Engineer: The target is an HMA domain-containing protein from Amygdaloideae, possibly just one domain of it. Its site mixes charged side chains with greasy patches and exposed backbone, so a binder must cover nonpolar surface without stranding polar groups. Ours is a helical minibinder of 84 residues.

Target: MQQKIVIKVQLTSENCRTKALKIAAEAKGVSNVCIDVEKAEVEVIGVGVDAVSLAKSLEKQLGFASIVSVGEVKKTRGARASHSNSMDIKLYSLSTL

Starting binder: MIEIIKKLYEEILSLLTDPEERQFLINVTQQFTYIIDELIQKQQQQQQQQQQQQQLQEKIDEILEDLIDLLKFMLKRAEEKRSQ

Co-folded model of the target and the binder:
């Protein structure tokens, strides 16, 4: 059963956004991560995700983290399955310094 | 660092067969690269102020290192799954 976990955090800089993204992406069971800069929320979708451990890791890195909600969601990926854009992502067009 | 990231990304893709896992890698990498591009654009606009350019470069470098660390983590996870 997939869970949707929403955690309120502090996102004061671009570096904070990528730190949050890294921590959430590394969490066991996570299959999707979304950062809402306007709400200062990290949204995670996954199976068997430990919301408390994730929130603690985010708090340690960002200074504040509070679980807003934990709920179950239906898998709805079927309609979006496998539009592979693996070589079209921005990574290949970045200008390096 | 970007060349390291490209190699890691492609190596992980070569190990992943599950569309959901492939899409997760693509999505996360793309979110990082959009943030990096935003900072590069700011850096190019700040070329007259050396202190601001150095600060932006430090942010970019830190984010690149975070992405490298994440991709190394994901590569190890993908390699462990394949050896099952």
């Amino acid at each position: 059963m997939q869970q949707k976990i929403v955690i309120k955090v502090q996102l004061t800089s671009e570096n904070c956004r990528t730190k949050a993204l890294k921590i959430a992406a590394e969490a066991k069971g996570v299959s999707n991560v979304c950062i809402d800069v306007e709400k200062a929320e990290v949204e995670v979708i996954g199976v068997g995700v430990d919301a408390v451990s994730l929130a603690k890791s985010l708090e340690k890195q960002l200074g504040f983290a509070s679980i807003v909600s934990v709920g179950e969601v239906k898998k709805t990926r079927g309609a979006r399955a496998s539009h592979s854009n693996s070589m079209d992502i921005k990574l290949y067009s970045l200008s390096t310094l | 660092m970007i060349e390291i990231i490209k190699k890691l990304y492609e190596e992980i893709l070569s190990l992943l067969t599950d569309p959901e896992e492939r899409q997760f890698l693509i999505n996360v990498t793309q979110q990082f690269t959009y943030i990096i591009d935003e900072l590069i654009q700011k850096q190019q606009q700040q070329q007259q102020q050396q202190q601001q350019q150095q600060q932006l470069q430090e942010k970019i470098d830190e984010i690149l290192e975070d992405l490298i660390d994440l991709l190394k983590f994901m590569l190890k996870r993908a390699e462990e799954k394949r050896s099952q």

Analyst: All structures and binding effects here are computed predictions, not laboratory measurements. Each candidate is compared with the parent, the best design so far.

Engineer: Binder D37, in helix 2, lies against target K90 and L94 and forms a salt bridge with K90. Does D37→L damage the interface?

Analyst: No, it likely benefits binding, and this becomes the parent. L37 gives up the bridge but keeps L94, probably a better neighbor for leucine than for a carboxylate. Binder I2 also reaches target L97, while binder Y9 loses some contacts.

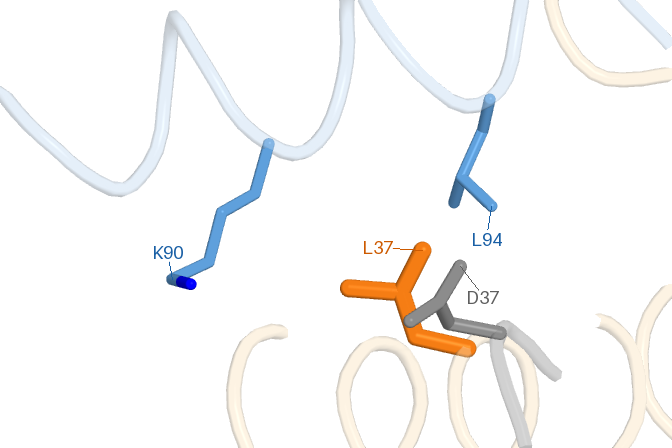
D37→L beside target K90 and L94, with the old side chain gray, the new one orange and target residues blue. Here and below, any dashes link polar atoms that lie close in one sampled model; the text follows the consensus of the predictions, so the two can differ.

Engineer: Binder L37 touches target L94, and L39 touches target E14. Tell me if L37→M with L39→I compromises binding.

Analyst: Yes, predicted binding is compromised. Both keep their partners, but binder I2 leaves target L97. Shape may matter, though neither change can be blamed alone.

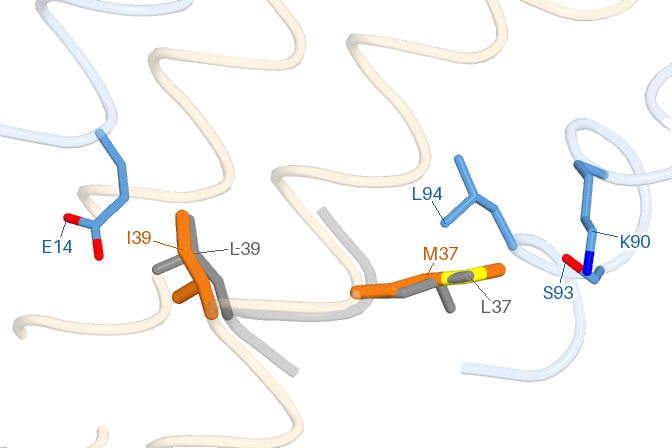
L37→M and L39→I with target E14, K90, S93 and L94.

Engineer: With only L39→V, at that E14 contact, does the candidate hold on more tightly?

Analyst: Seemingly not; its modelled grip loosens. V39 still touches E14, but binder I63 no longer does. Valine is shorter and less suited to helices, which may disturb local packing.

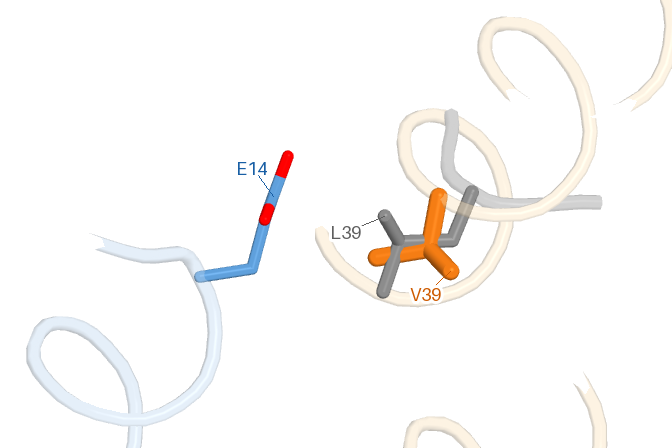
L39→V beside target E14.

Engineer: Binder F73, in helix 3, rests on target E26. Does F73→Y tighten or loosen the complex?

Analyst: It loosens the modelled complex. Y73 hydrogen-bonds to the E26 backbone, while binder R77 loses its own bond there. The hydroxyl may simply displace a better partner.

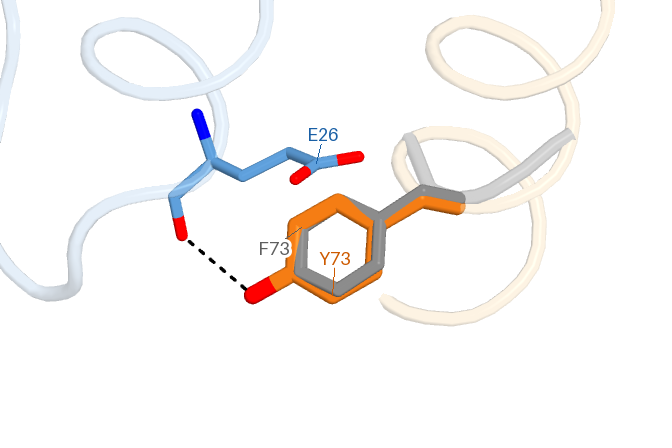
F73→Y beside target E26.

Engineer: Binder T29 grazes target M87 and L91, and I63 sits against target E14, N15 and T18. Would T29→R with I63→Y damage the interface?

Analyst: Yes, binding likely suffers badly. The prediction cannot place the binder reliably, so there are no contacts to interpret. Either larger side chain might crowd the interface.

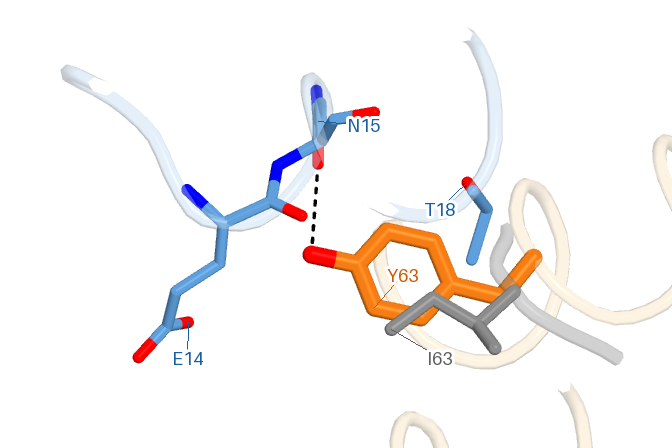
I63→Y with target E14, N15 and T18.

Engineer: Now take binder R77 and its hydrogen bond to the target's E26 backbone. Does R77→K compromise binding?

Analyst: Yes, it is predicted to. K77 finds no lasting partner. Charge is preserved, so arginine's reach and hydrogen-bonding geometry probably matter.

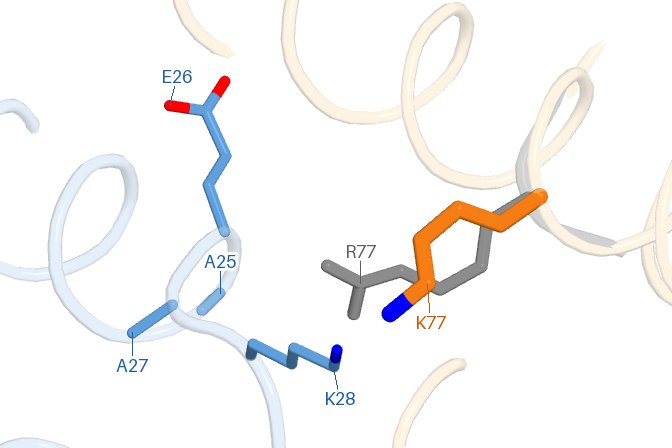
R77→K near target A25, E26, A27 and K28.

Engineer: Binder K59, in helix 3, forms a salt bridge with target E14 and touches N15. Does the K59→Y candidate hold on more tightly?

Analyst: Seemingly yes, by a large predicted margin, and it becomes the parent. Y59 lies against both E14 and N15. Binder E38 no longer sits close to the like-charged E14, and binder F32 and E62 pack against target K22 and K19, respectively. Broad ring contact and less repulsion may outweigh the lost bridge.

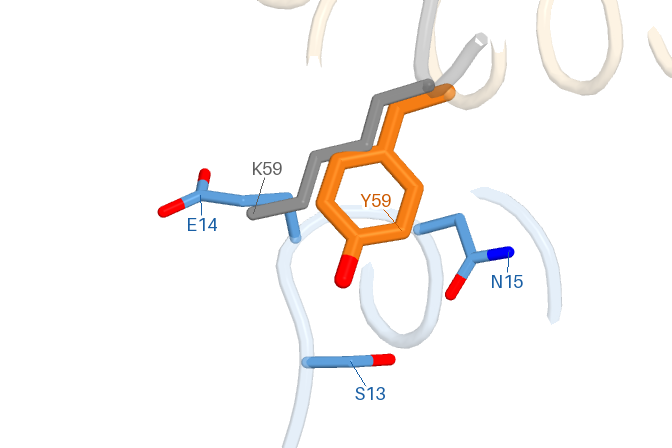
K59→Y with target S13, E14 and N15.

Engineer: From that ring on target E14 and N15, does Y59→Q tighten or loosen the complex?

Analyst: It loosens the modelled complex greatly. Q59 hydrogen-bonds to N15 but leaves E14, and the repulsion between binder E38 and target E14 returns. Hydrogen bonds apparently cannot replace the ring's coverage.

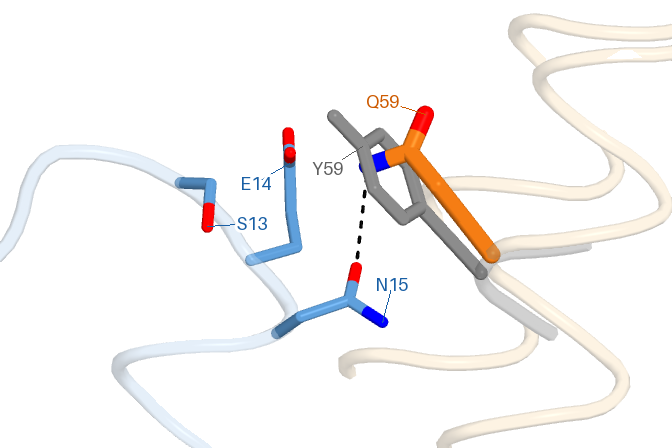
Y59→Q with target S13, E14 and N15.

Engineer: In helix 2, binder E20 skims target Q2 and S31, while F24 spans target A25 and V30 through V33. Do E20→L and F24→T damage the interface?

Analyst: Yes, binding likely suffers. Both new residues touch only S31. Losing the ring's broad footprint is a plausible cause, though the changes come together.

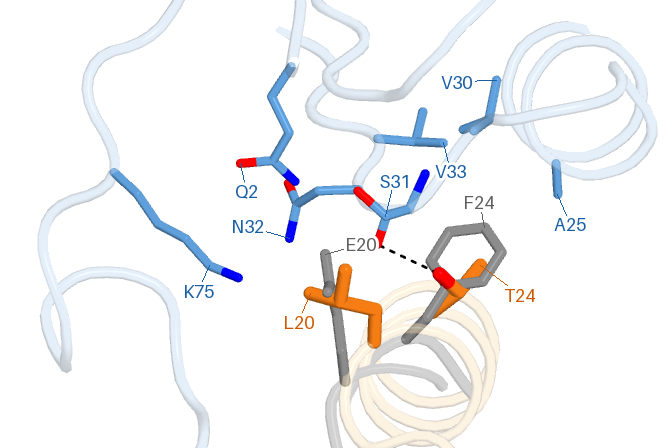
F24→T and E20→L with target Q2, A25, V30, S31, N32, V33 and K75.

Engineer: Binder F24 covers that same patch, and F32 covers target T18, L21 and K22. Tell me if F24→M with F32→M compromises binding.

Analyst: Yes, severely in the prediction, which yields no trustworthy arrangement. Flexible methionines may be poor substitutes for flat rings, but their separate effects are unknown.

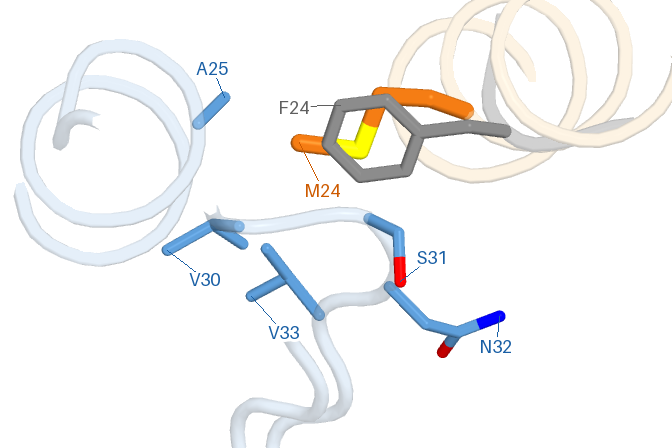
F24→M with target A25, V30, S31, N32 and V33.

Engineer: Near F32 on the target's T18 helix, binder I35 touches target R17 and T18. Does F32→Y with I35→A hold on more tightly?

Analyst: Seemingly not; the predicted grip is far looser. Y32 hydrogen-bonds to the T18 backbone but loses K22, and A35 hardly reaches its neighbors. Together they probably spoil a close nonpolar fit.

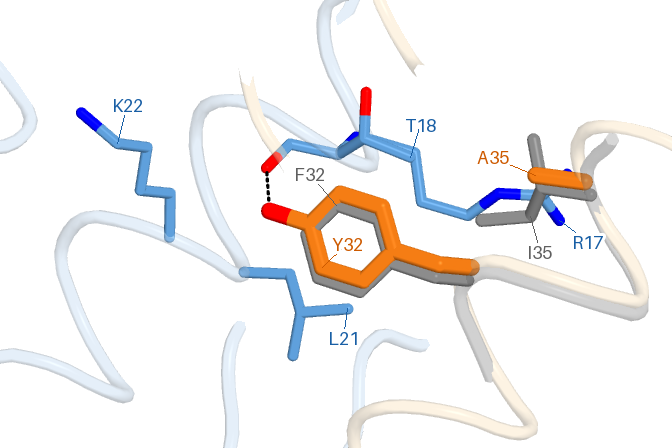
F32→Y and I35→A with target R17, T18, L21 and K22.

Engineer: Binder I2, in helix 1, touches target L94. Does I2→A tighten or loosen the complex?

Analyst: Neither; modelled binding is about the same, so the parent stays. A2 touches L94 and S95, suggesting that this position needs little bulk.

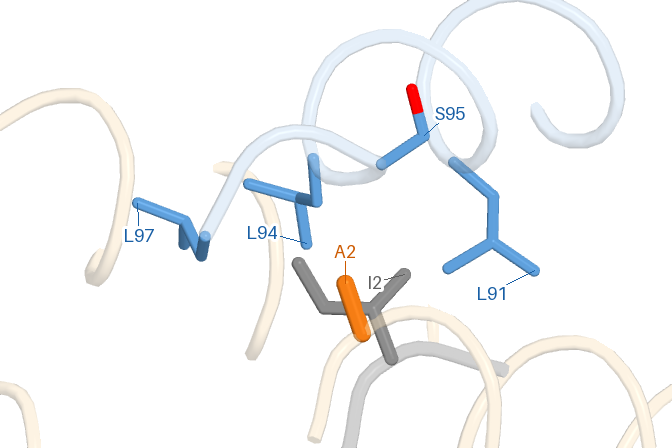
I2→A with target L91, L94, S95 and L97.

Engineer: Again take binder I2 on target L94, plus L39 on target E14. Would I2→L with L39→P damage the interface?

Analyst: Yes, binding likely suffers greatly. L2 touches L94 and S95, but P39 has no stable contact, and binder K42 loses its salt bridge to E14. Proline disrupts helices, making it the likelier culprit.

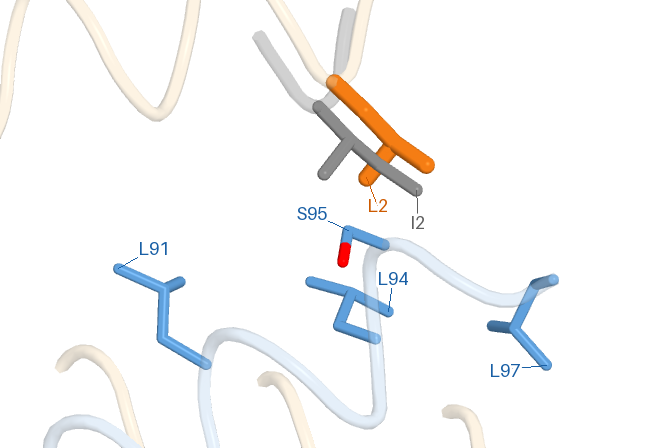
I2→L with target L91, L94, S95 and L97.

Engineer: Binder K6 touches target L91 and Y92 and hydrogen-bonds to S95. Binder T33 touches target K90, L91 and L94. Do K6→I and T33→I compromise binding?

Analyst: No, predicted binding is intact but about level, so neither is kept. I6 retains L91 and Y92, and I33 retains L91 and L94. Added nonpolar contact may offset the lost S95 bond.

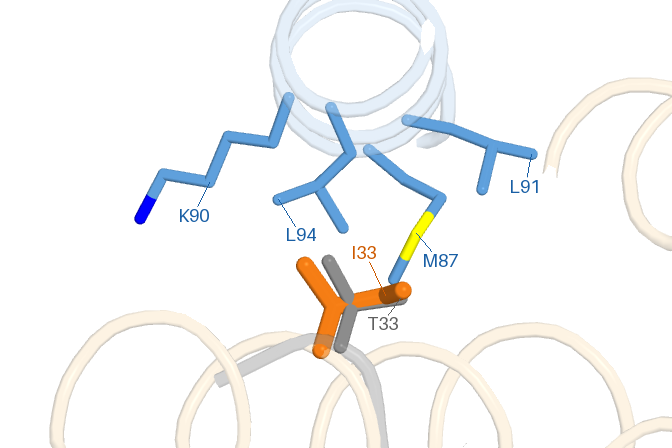
T33→I with target M87, K90, L91 and L94.

Engineer: Binder I26 touches target M87. Binder E62 hydrogen-bonds to target N15 and forms a salt bridge with K19. Does I26→K with E62→N hold on more tightly?

Analyst: Seemingly not; the computed grip loosens. K26 only brushes target N85, and N62 only brushes N15. Losing either the nonpolar contact or the polar pairings could explain it.

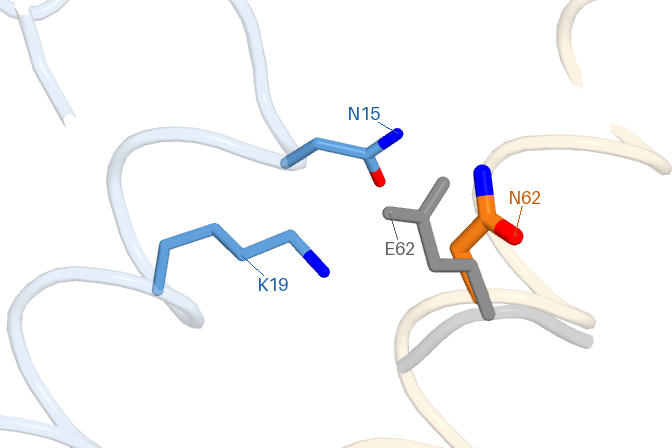
E62→N with target N15 and K19.

Engineer: Binder I35 touches target R17 and T18, and E38 forms a salt bridge with R17. Does I35→L with E38→D tighten or loosen the complex?

Analyst: It loosens the modelled complex. L35 loses T18, while the shorter D38 loses the bridge and sits near the target's negative E14. Even similar side chains seem to miss this geometry.

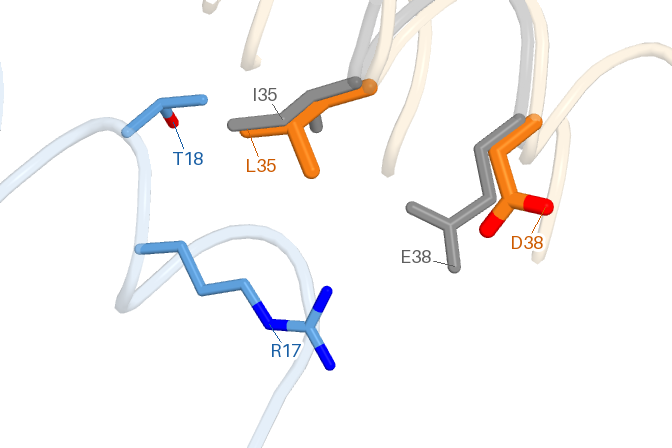
I35→L and E38→D with target R17 and T18.

Engineer: Binder L39 still rests on target E14, now with Y59 in the parent. Does L39→V damage this interface?

Analyst: Yes, binding likely suffers, this time heavily. V39 keeps E14, but the F32 and E62 packing that arrived with Y59 disappears. Leucine may help hold that arrangement in place.

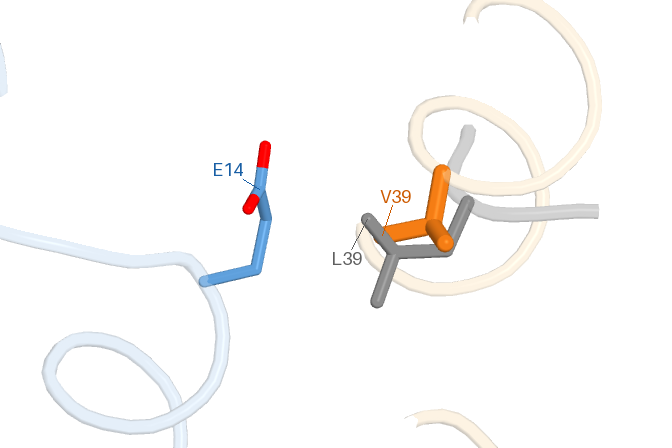
L39→V beside target E14.

Engineer: Binder K6 meets target L91, Y92 and S95, while Q53, in helix 3, has no regular target contact. Tell me if K6→I with Q53→R compromises binding.

Analyst: It doesn't; it strengthens predicted binding, and both changes enter the parent. I6 keeps L91 and Y92, which should suit a nonpolar side chain, and R53 stays clear of the target. K6→I gave no net gain alongside T33→I, so the contacts leave the credit unresolved.

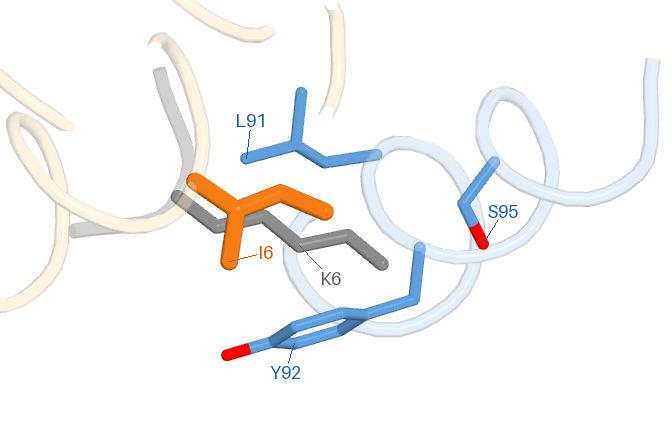
K6→I with target L91, Y92 and S95.

Engineer: Binder I2 now touches target L94 and S95, and Y59 covers target E14 and N15. Does I2→V with Y59→Q hold on more tightly?

Analyst: Seemingly not; the predicted grip loosens sharply. V2 keeps its partners, while Q59 again bonds to N15 and leaves E14, with the E38 repulsion returning. That echoes Y59→Q alone and points to the missing ring.

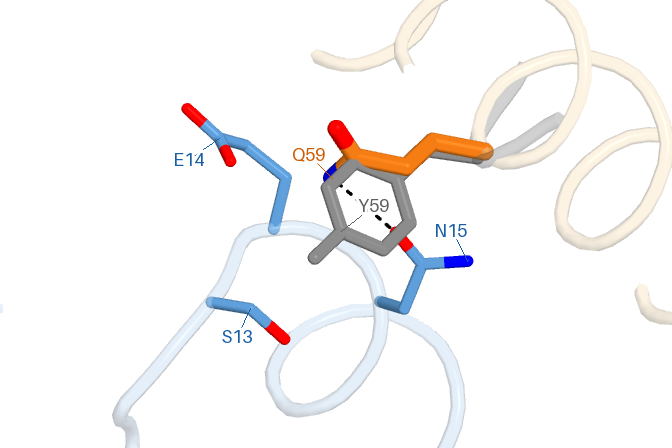
Y59→Q with target S13, E14 and N15.

Engineer: Which design comes out best, and what does this target want?

Analyst: The best carries K6→I, D37→L, Q53→R and K59→Y. It is predicted to bind far better than the start, with a confidently modelled interface.

Final binder: MIEIIIKLYEEILSLLTDPEERQFLINVTQQFTYIILELIQKQQQQQQQQQQRQQLQEYIDEILEDLIDLLKFMLKRAEEKRSQ

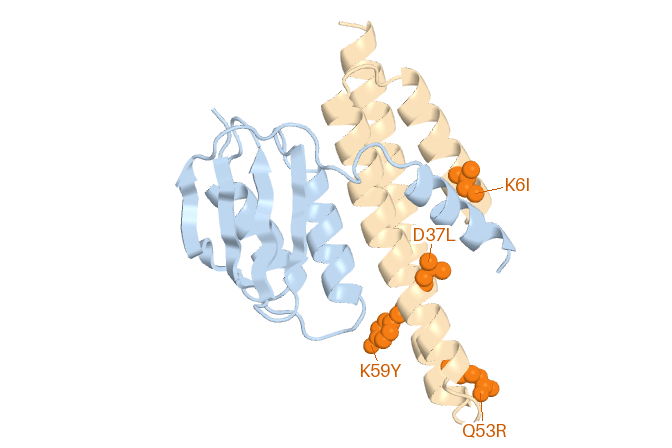
The final complex, with the target pale blue, the binder pale orange and side chains that differ from the start as orange spheres.

Analyst: The predictions favor tyrosine at binder position 59, over target E14 and N15, and leucines at 37 and 39, against target L94 and E14. Binder position 6 accepts isoleucine beside target L91 and Y92, and position 2 tolerates a small side chain. Paired changes suggest keeping binder F24, F32 and I35 as a nonpolar face against the target's helix and strand.

Among polar contacts, they favor binder R77 at the target's E26 backbone and, less certainly, binder E38 and E62 opposite target R17 and K19. They argue against valine or proline at binder position 39, an acid close to target E14, and trading a well-seated side chain for a new hydrogen bond, as with glutamine at binder position 59 or tyrosine at 73.